# Fitting a helical minibinder to an oxygenase ferredoxin

Let's begin with a tyrosine. It sat on a strand of our target, the non-heme iron oxygenase ferredoxin subunit from Pseudomonadota, in a site that mixed hydrophobic side chains with acidic loops.

Here is the target: MSAWTDIGAAADLADSARLLAEIDGYYLQCVQVGGDLYAFEDRCTHDDAPLDDAEIEGREIICPRHGSRFCLRTGAALTPPAYEPLRIFEVRQHGDRIEVRAP

And here is the 94-residue starting binder: GAAAEAELRAVLRQVDRGEVSFRALRRARRVNRDALRSDPAKRRLLEEIFRRAVRRLAGRDSSARIQLRYYIRRYMGRRYASLEALLASPEFRR

Predicted complex (target, then binder):
Amino acid sequence: MSAWTDIGAAADLADSARLLAEIDGYYLQCVQVGGDLYAFEDRCTHDDAPLDDAEIEGREIICPRHGSRFCLRTGAALTPPAYEPLRIFEVRQHGDRIEVRAP
Amino acid sequence: GAAAEAELRAVLRQVDRGEVSFRALRRARRVNRDALRSDPAKRRLLEEIFRRAVRRLAGRDSSARIQLRYYIRRYMGRRYASLEALLASPEFRR
């Protein structure tokens, strides 16, 4: 089983900031929306574009290259040209830290 | 441009003072996204920012290292052999 990995301070998610990390070959992003934590692979499944500066609307993230939308909760590709979901990571706040784990 | 270079120099001063912020590193990357790959002066500034960030942060905790690894690999990649050597160094992996 994968262990929980500390990826940063919960305070670093304030004001719509994001945590960005590279773990075991995965680039991942963590955001907080409406008090809910989401962690996902920082890679558009259409063309591998980074999502570090992608717009977030509600609980959807929008790839800036071709406009593919993904559900933050499930990873589902909601609009073309992406068809494959984002990889979702488990995420929790433990004390003042944010921790992630591969599912 | 001159505004983007000034922003990079402002971030460099923050990191040099020990006032490193991953928000500031992300901002520097966003401002200079594609120009950094074709502008040698901006590339050197960004490389110096990350080199100094590693020196200031690598011993603090494992989350700082994996965050720095994201920015270095995502933004500088294999094109900057000196930064890849830094990522492989005992100081960084410690």

Every structure and outcome you will meet was computed, and none was confirmed by experiment.

That tyrosine was the target's Y27. Helix 4 of the binder lay against it and the target's L20, A21, E22 and I23, while helix 2 reached toward the target's R18, D52 and D53. Each trial mutated the best design so far, which I'll call the working design.

## Trial 1: I66L and Y70V

All told, the I66L and Y70V variant was predicted to bind far more weakly. The binder's I66 had rested on target A21 and I23, while its Y70 covered target L20, A21, Y27 and D42 and hydrogen-bonded to D42. The variant could not be placed reliably. Valine lacks both ring and hydroxyl, which made it a suspect, but this trial could not separate the mutations.

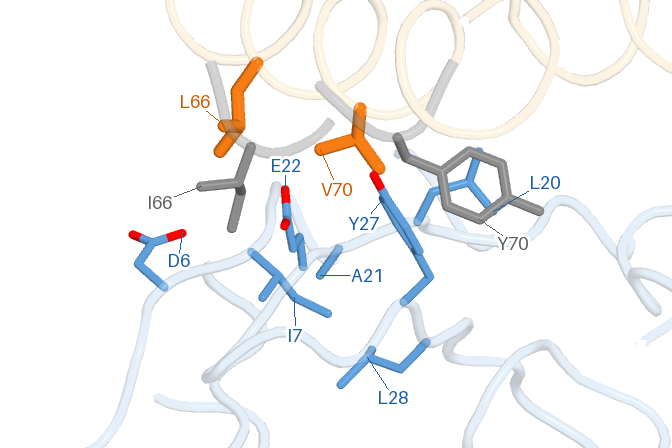
Y70V and I66L near target L20, A21, E22 and Y27, with old side chains gray, new ones orange and target residues blue. Throughout, dashed lines are the polar contacts of just the one model drawn; the discussion ignores those that don't recur across predictions.

## Trial 2: R69K

With R69K engineered into the binder, the target was expected to find it a far looser partner. On helix 4, R69 had lain against target E22, forming a salt bridge and a hydrogen bond to its backbone. Lysine kept the charge, yet no dependable complex emerged. Perhaps arginine's longer reach and flat, hydrogen-bonding tip mattered more than charge alone.

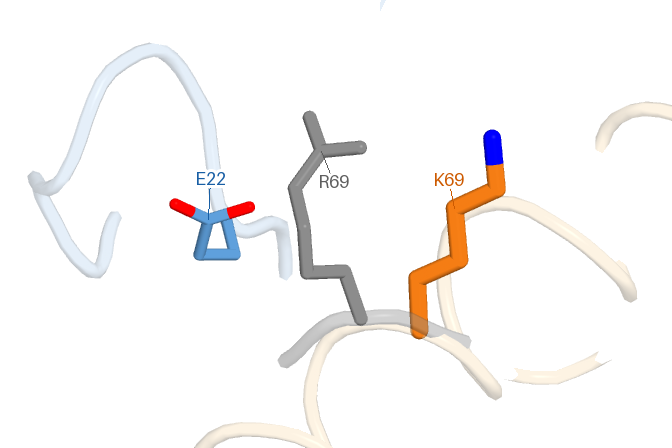
R69K beside target E22.

## Trial 3: R30G and D61E

Basically, R30G with D61E pushed predicted binding steeply downward. The binder's R30, on helix 2, had only grazed target D53, and its loop residue D61 had only brushed target R97. Such faint contacts hardly explain why the variant's placement became uncertain. Glycine may have loosened the helix, though it was not tested alone.

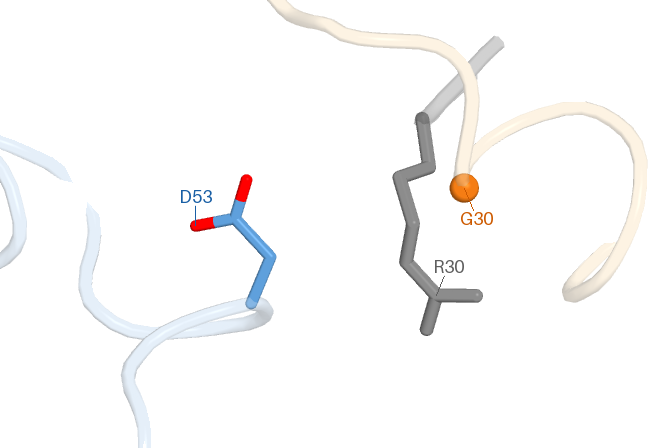
R30G beside target D53.

## Trial 4: Y71F

The note on Y71F was short: predicted to be a better binder. This helix 4 residue leaned on target L20 both before and after. Phenylalanine kept the ring and shed a hydroxyl that made no hydrogen bond to the target, which plausibly suited a hydrophobic neighbour. Y71F entered the working design.

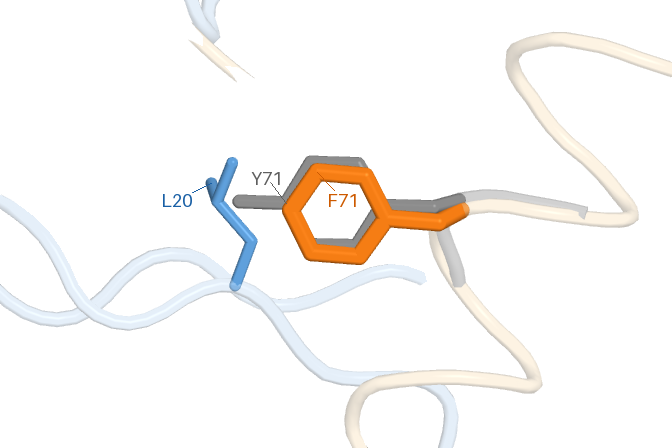
Y71F beside target L20.

## Trial 5: R74S

Against the target, R74S was predicted to perform far worse than the working design. Consider what the binder's R74 had been doing from helix 4: lying along target Y27 and P50, and holding target D42 by a salt bridge and a hydrogen bond to its backbone. Serine, short and neutral, presumably could not do those jobs, and no convincing arrangement was found.

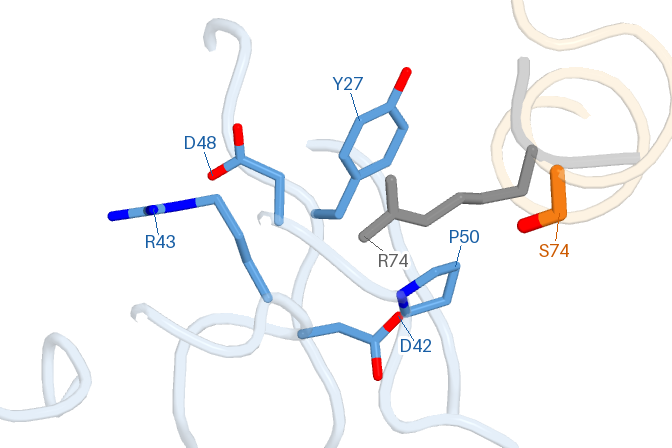
R74S, laid onto the earlier design's pose, near target Y27, D42 and P50.

## Trial 6: R69N

All told, the R69N variant bound more weakly in the prediction. Asparagine still hydrogen-bonded to target E22, but arginine's salt bridge and its bond to the E22 backbone were gone. The binder's R73 also lost a hydrogen bond to target Y27, while its D61 gained a salt bridge with target R97. The short amide seemed only a partial substitute.

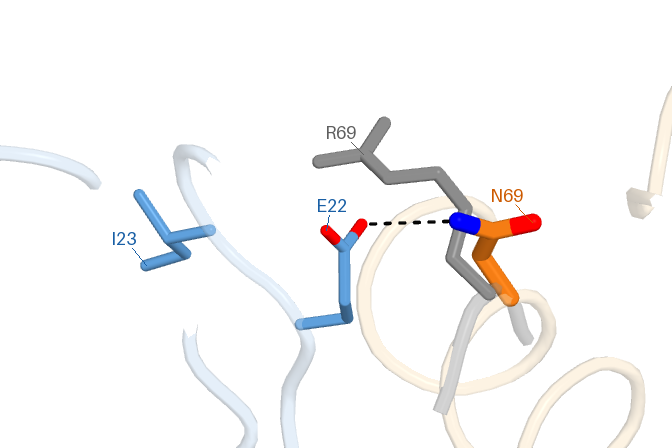
R69N near target E22 and I23.

## Trial 7: R51I and I66L

With R51I and I66L built in, the binder became a tighter predicted partner. Its position 51, on helix 3, had no lasting target contact in either form. Leucine at 66 kept the main-chain hydrogen bond with target E22 and the contact with I23, but left A21, and binder R69 lost its bond to the E22 backbone. These contacts don't explain the gain, and neither mutation can claim it alone. Both joined Y71F in the working design.

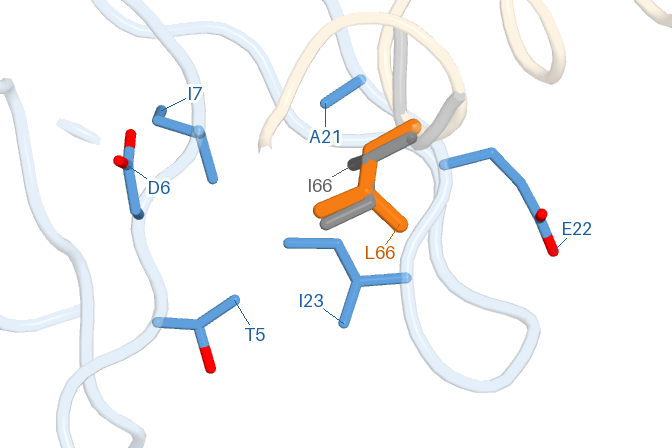
I66L near target A21, E22 and I23.

## Trial 8: R69D

Basically, R69D pushed computed binding downward. Aspartate touched target E22, as arginine had, but now set one negative charge beside another. Binder R73 picked up contact with E22, and binder R23 bonded to the backbone of target D15. Repulsion may have contributed, though lysine's earlier result suggested that losing arginine's shape was costly in itself.

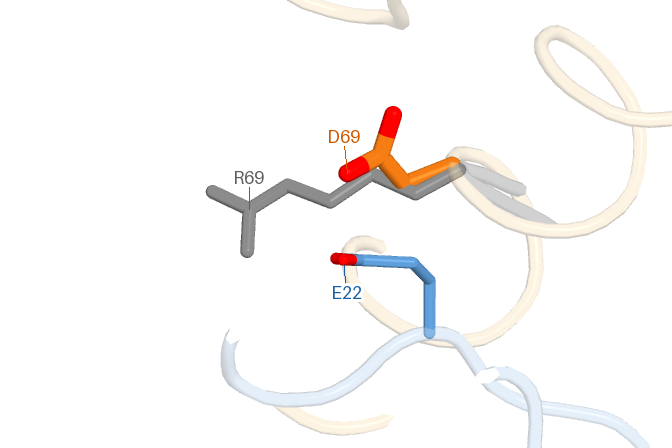
R69D beside target E22.

## Trial 9: R33Y and Y70I

The verdict on R33Y with Y70I: predicted to be a far worse binder. On helix 2, position 33 lost its salt bridge with target D53. Isoleucine at 70 still met target L20, A21 and Y27, but had no hydroxyl to offer D42 and no longer touched it.

The effects spread. Binder S63 slipped off target D6 and I7, and binder L66 lost its main-chain bond with E22, although binder R26 and Q67 found new contacts. Either mutation could have been responsible, since each removed a link to an aspartate.

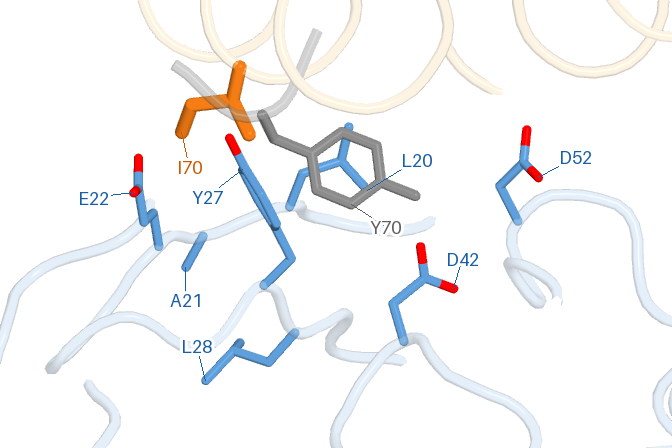
Y70I among target L20, A21, Y27 and D42.

## Trial 10: A35R and M76Y

Against the target, A35R with M76Y was predicted to perform on par with the working design. Neither binder position, 35 on helix 2 or 76 in a loop, held a consistent target contact before or after. Binder R69 regained its bond to the backbone of target E22, while binder F71 came off target L20. The pair was not carried forward.

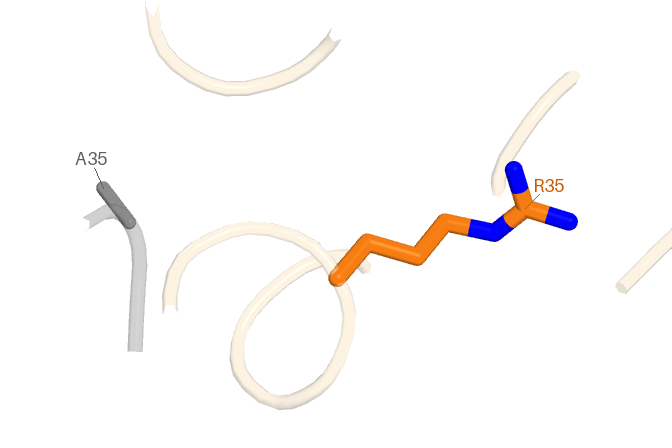
A35R, with the old binder laid onto the new pose and no target residue near enough to draw.

## Trial 11: L66Q

All told, the prediction was that L66Q probably bound more weakly. Glutamine preserved the main-chain bond with target E22 and the contact with I23, and binder Y75 even settled against target D52. So the contacts offer little explanation. My tentative reading is that a polar amide suited the target's hydrophobic I23 less well than leucine did.

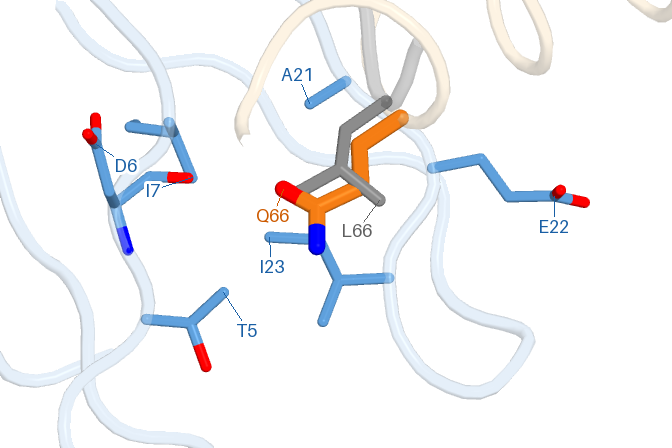
L66Q near target A21, E22 and I23.

## Trial 12: R56L

Once R56L was engineered in, the target was expected to find the binder a tighter partner. Yet neither arginine nor leucine at this helix 3 position engaged the target steadily. The new contact lay elsewhere, a hydrogen bond from binder R23 to the backbone of target D15. Leucine may have steadied the binder's own fold, but that is conjecture. R56L was added to the working design.

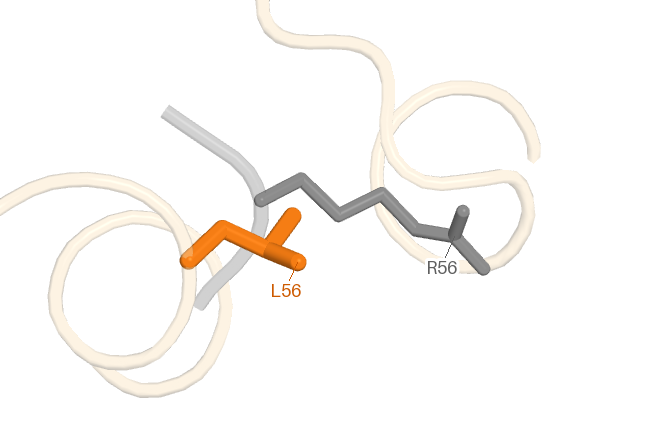
R56L, with no target residue close enough to appear.

## Trial 13: R74E

Basically, R74E drove predicted binding sharply downward. Glutamate only skimmed target Y27 and P50, where arginine had lain against them, and both the salt bridge and the hydrogen bond to target D42 disappeared. As with serine, the likely trouble was losing a long, positive hydrogen-bond donor, here compounded by bringing an acid toward an acidic loop.

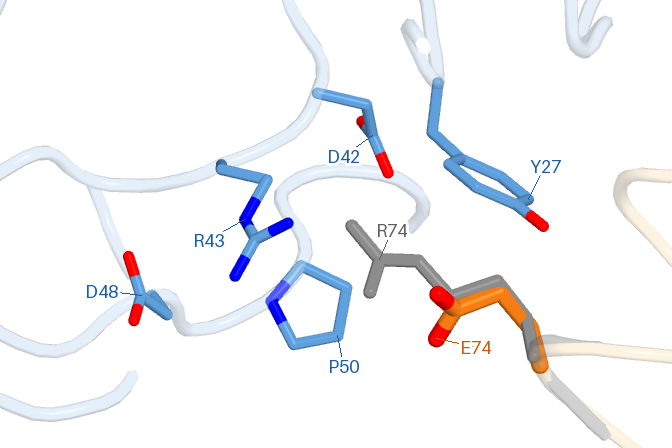
R74E near target Y27, D42 and P50.

## Trial 14: R33N and L66K

The note on R33N with L66K: expected to be a much worse binder. Asparagine at 33 gave up the salt bridge with target D53. Lysine at 66 kept leucine's contacts and also reached target T5 and the backbone of D6. Elsewhere, binder R60 and D61 gained salt bridges with target D12 and R97 respectively, while binder R23 left target A17.

Notice that new contacts did not guarantee a better prediction. The cost may have come from the lost bridge, from a charge beside target I23, or from both.

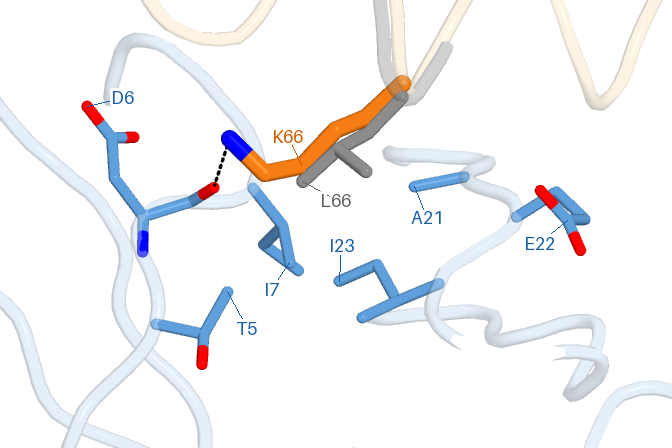
L66K near target T5, D6, E22 and I23.

## Trial 15: R73F and R74W

Against the target, R73F with R74W was computed to fare far worse than the working design. These helix 4 arginines had both touched target Y27, with R73 hydrogen-bonding to it, and they formed salt bridges with target E22 and D42 respectively. The variant had no trustworthy docked position. You might expect rings to suit a tyrosine, but this bulky, neutral pair apparently could not replace the arginines.

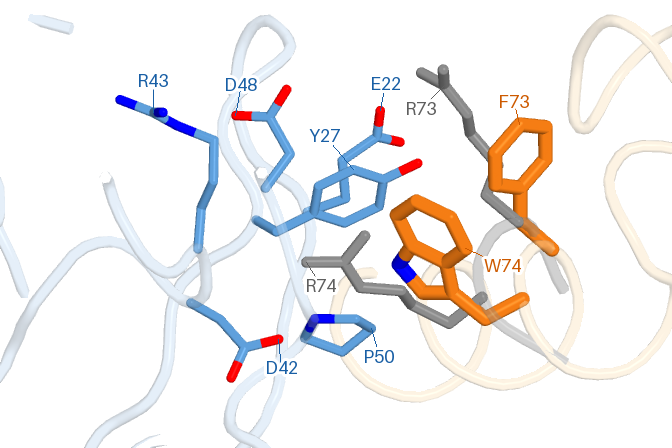
R74W and R73F, laid onto the earlier design's pose, near target E22, Y27, D42 and P50.

## Trial 16: S63N

All told, the S63N variant was modelled as binding more weakly. On helix 4, serine had nestled against target D6 and I7 and hydrogen-bonded to target R97. Asparagine kept I7 and R97 and added a bond to the I7 backbone, but lost D6. This spot seemed to prefer the smaller side chain.

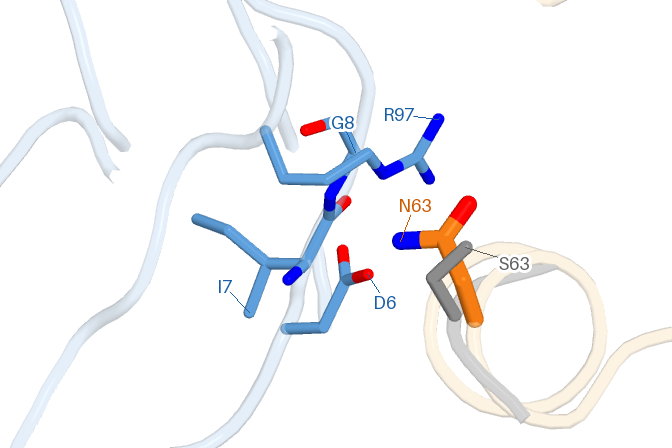
S63N among target D6, I7, G8 and R97.

## Trial 17: R69N and G77E

With R69N and G77E built in, the binder became a looser predicted partner. Asparagine at 69 scarcely reached target E22, forfeiting the salt bridge, and binder loop position 77 had no stable target contact either way. Polar contacts were reshuffled elsewhere, with binder R30 losing its bridge to target D53, and binder F71 left target L20. The result echoed R69N alone, leaving the effect of G77E unclear.

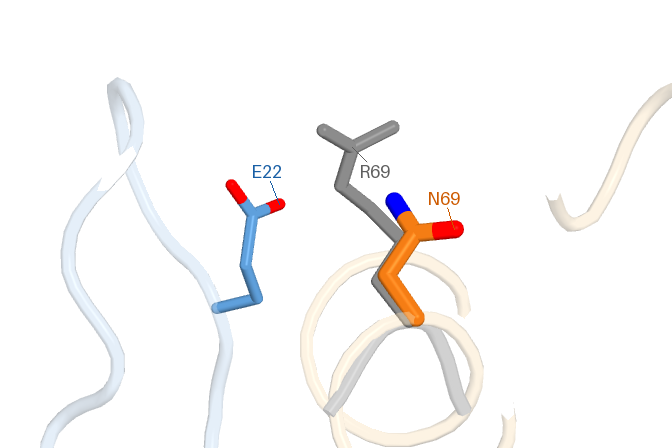
R69N beside target E22.

## Trial 18: L66Y and R69H

Basically, L66Y with R69H sent modelled binding far downward. The binder's L66 and R69 had together held the target strand at E22 and I23, and the variant's position was too uncertain to read contacts from. Tyrosine may have crowded that strand, or histidine may have fallen short of E22.

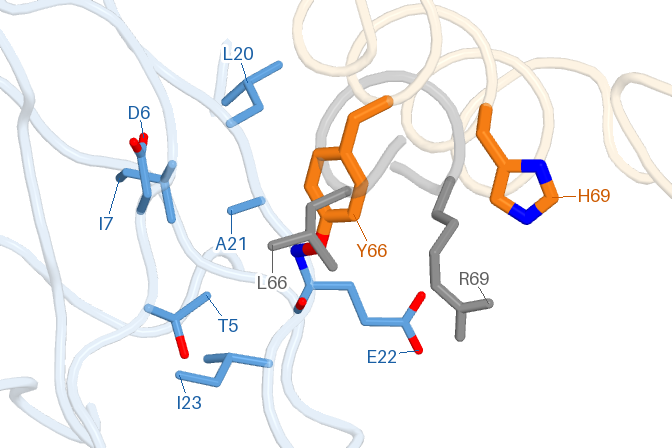
L66Y and R69H near target A21, E22 and I23.

## Trial 19: Y70W

The verdict on Y70W: predicted to be a worse binder. Tryptophan still covered target L20, A21 and Y27, but traded D42 for contact with D52 and a hydrogen bond to the L28 backbone. Binder R26 and R74 gained salt bridges with target D52, while binder L66 left target I23 and binder R69 lost its bridge to E22. The larger ring seemingly unsettled its neighbours and, like valine and isoleucine, lacked tyrosine's hydroxyl.

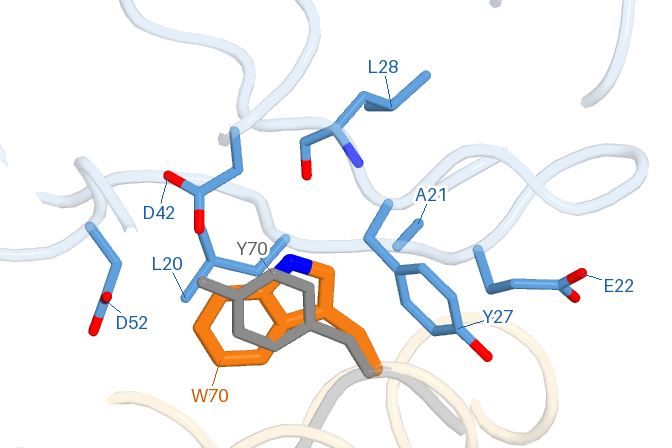
Y70W among target L20, Y27, L28, D42 and D52.

## Y71F, R51I, I66L and R56L together

The best design overall carried these four mutations and was predicted to bind far better than the start, with a confidently modelled interface.

Here is its sequence: GAAAEAELRAVLRQVDRGEVSFRALRRARRVNRDALRSDPAKRRLLEEIFIRAVRLLAGRDSSARLQLRYFIRRYMGRRYASLEALLASPEFRR

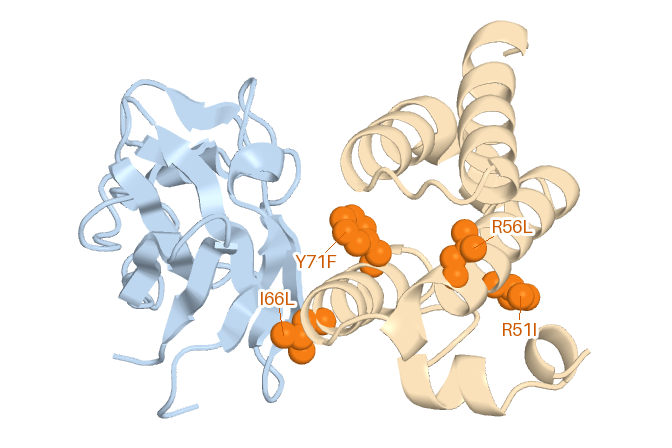
The whole final complex, with the target pale blue, the binder pale orange and the side chains that differ from the start as orange spheres.

So what did this target want? The predictions favored an interface carried by binder helix 4: tyrosine at 70 to span the patch around target Y27 and bond to D42, arginine at 74 for that same pair, and arginine at 69 for target E22. Arginine at 73 linked E22 and Y27, though it was never changed alone.

Around these, they favored a small serine at 63, an aliphatic side chain at 66 against target I23, and phenylalanine over tyrosine at 71 against target L20. The binder's helix 2 arginines at 26, 30 and 33 faced target D53, with their individual worth untested, and leucine at 56 helped without steady target contact.

The predictions argued against replacing arginine at 69 or 74, even with lysine at 69, against shrinking or enlarging residue 70, and, less firmly, against a polar or bulky side chain at 66.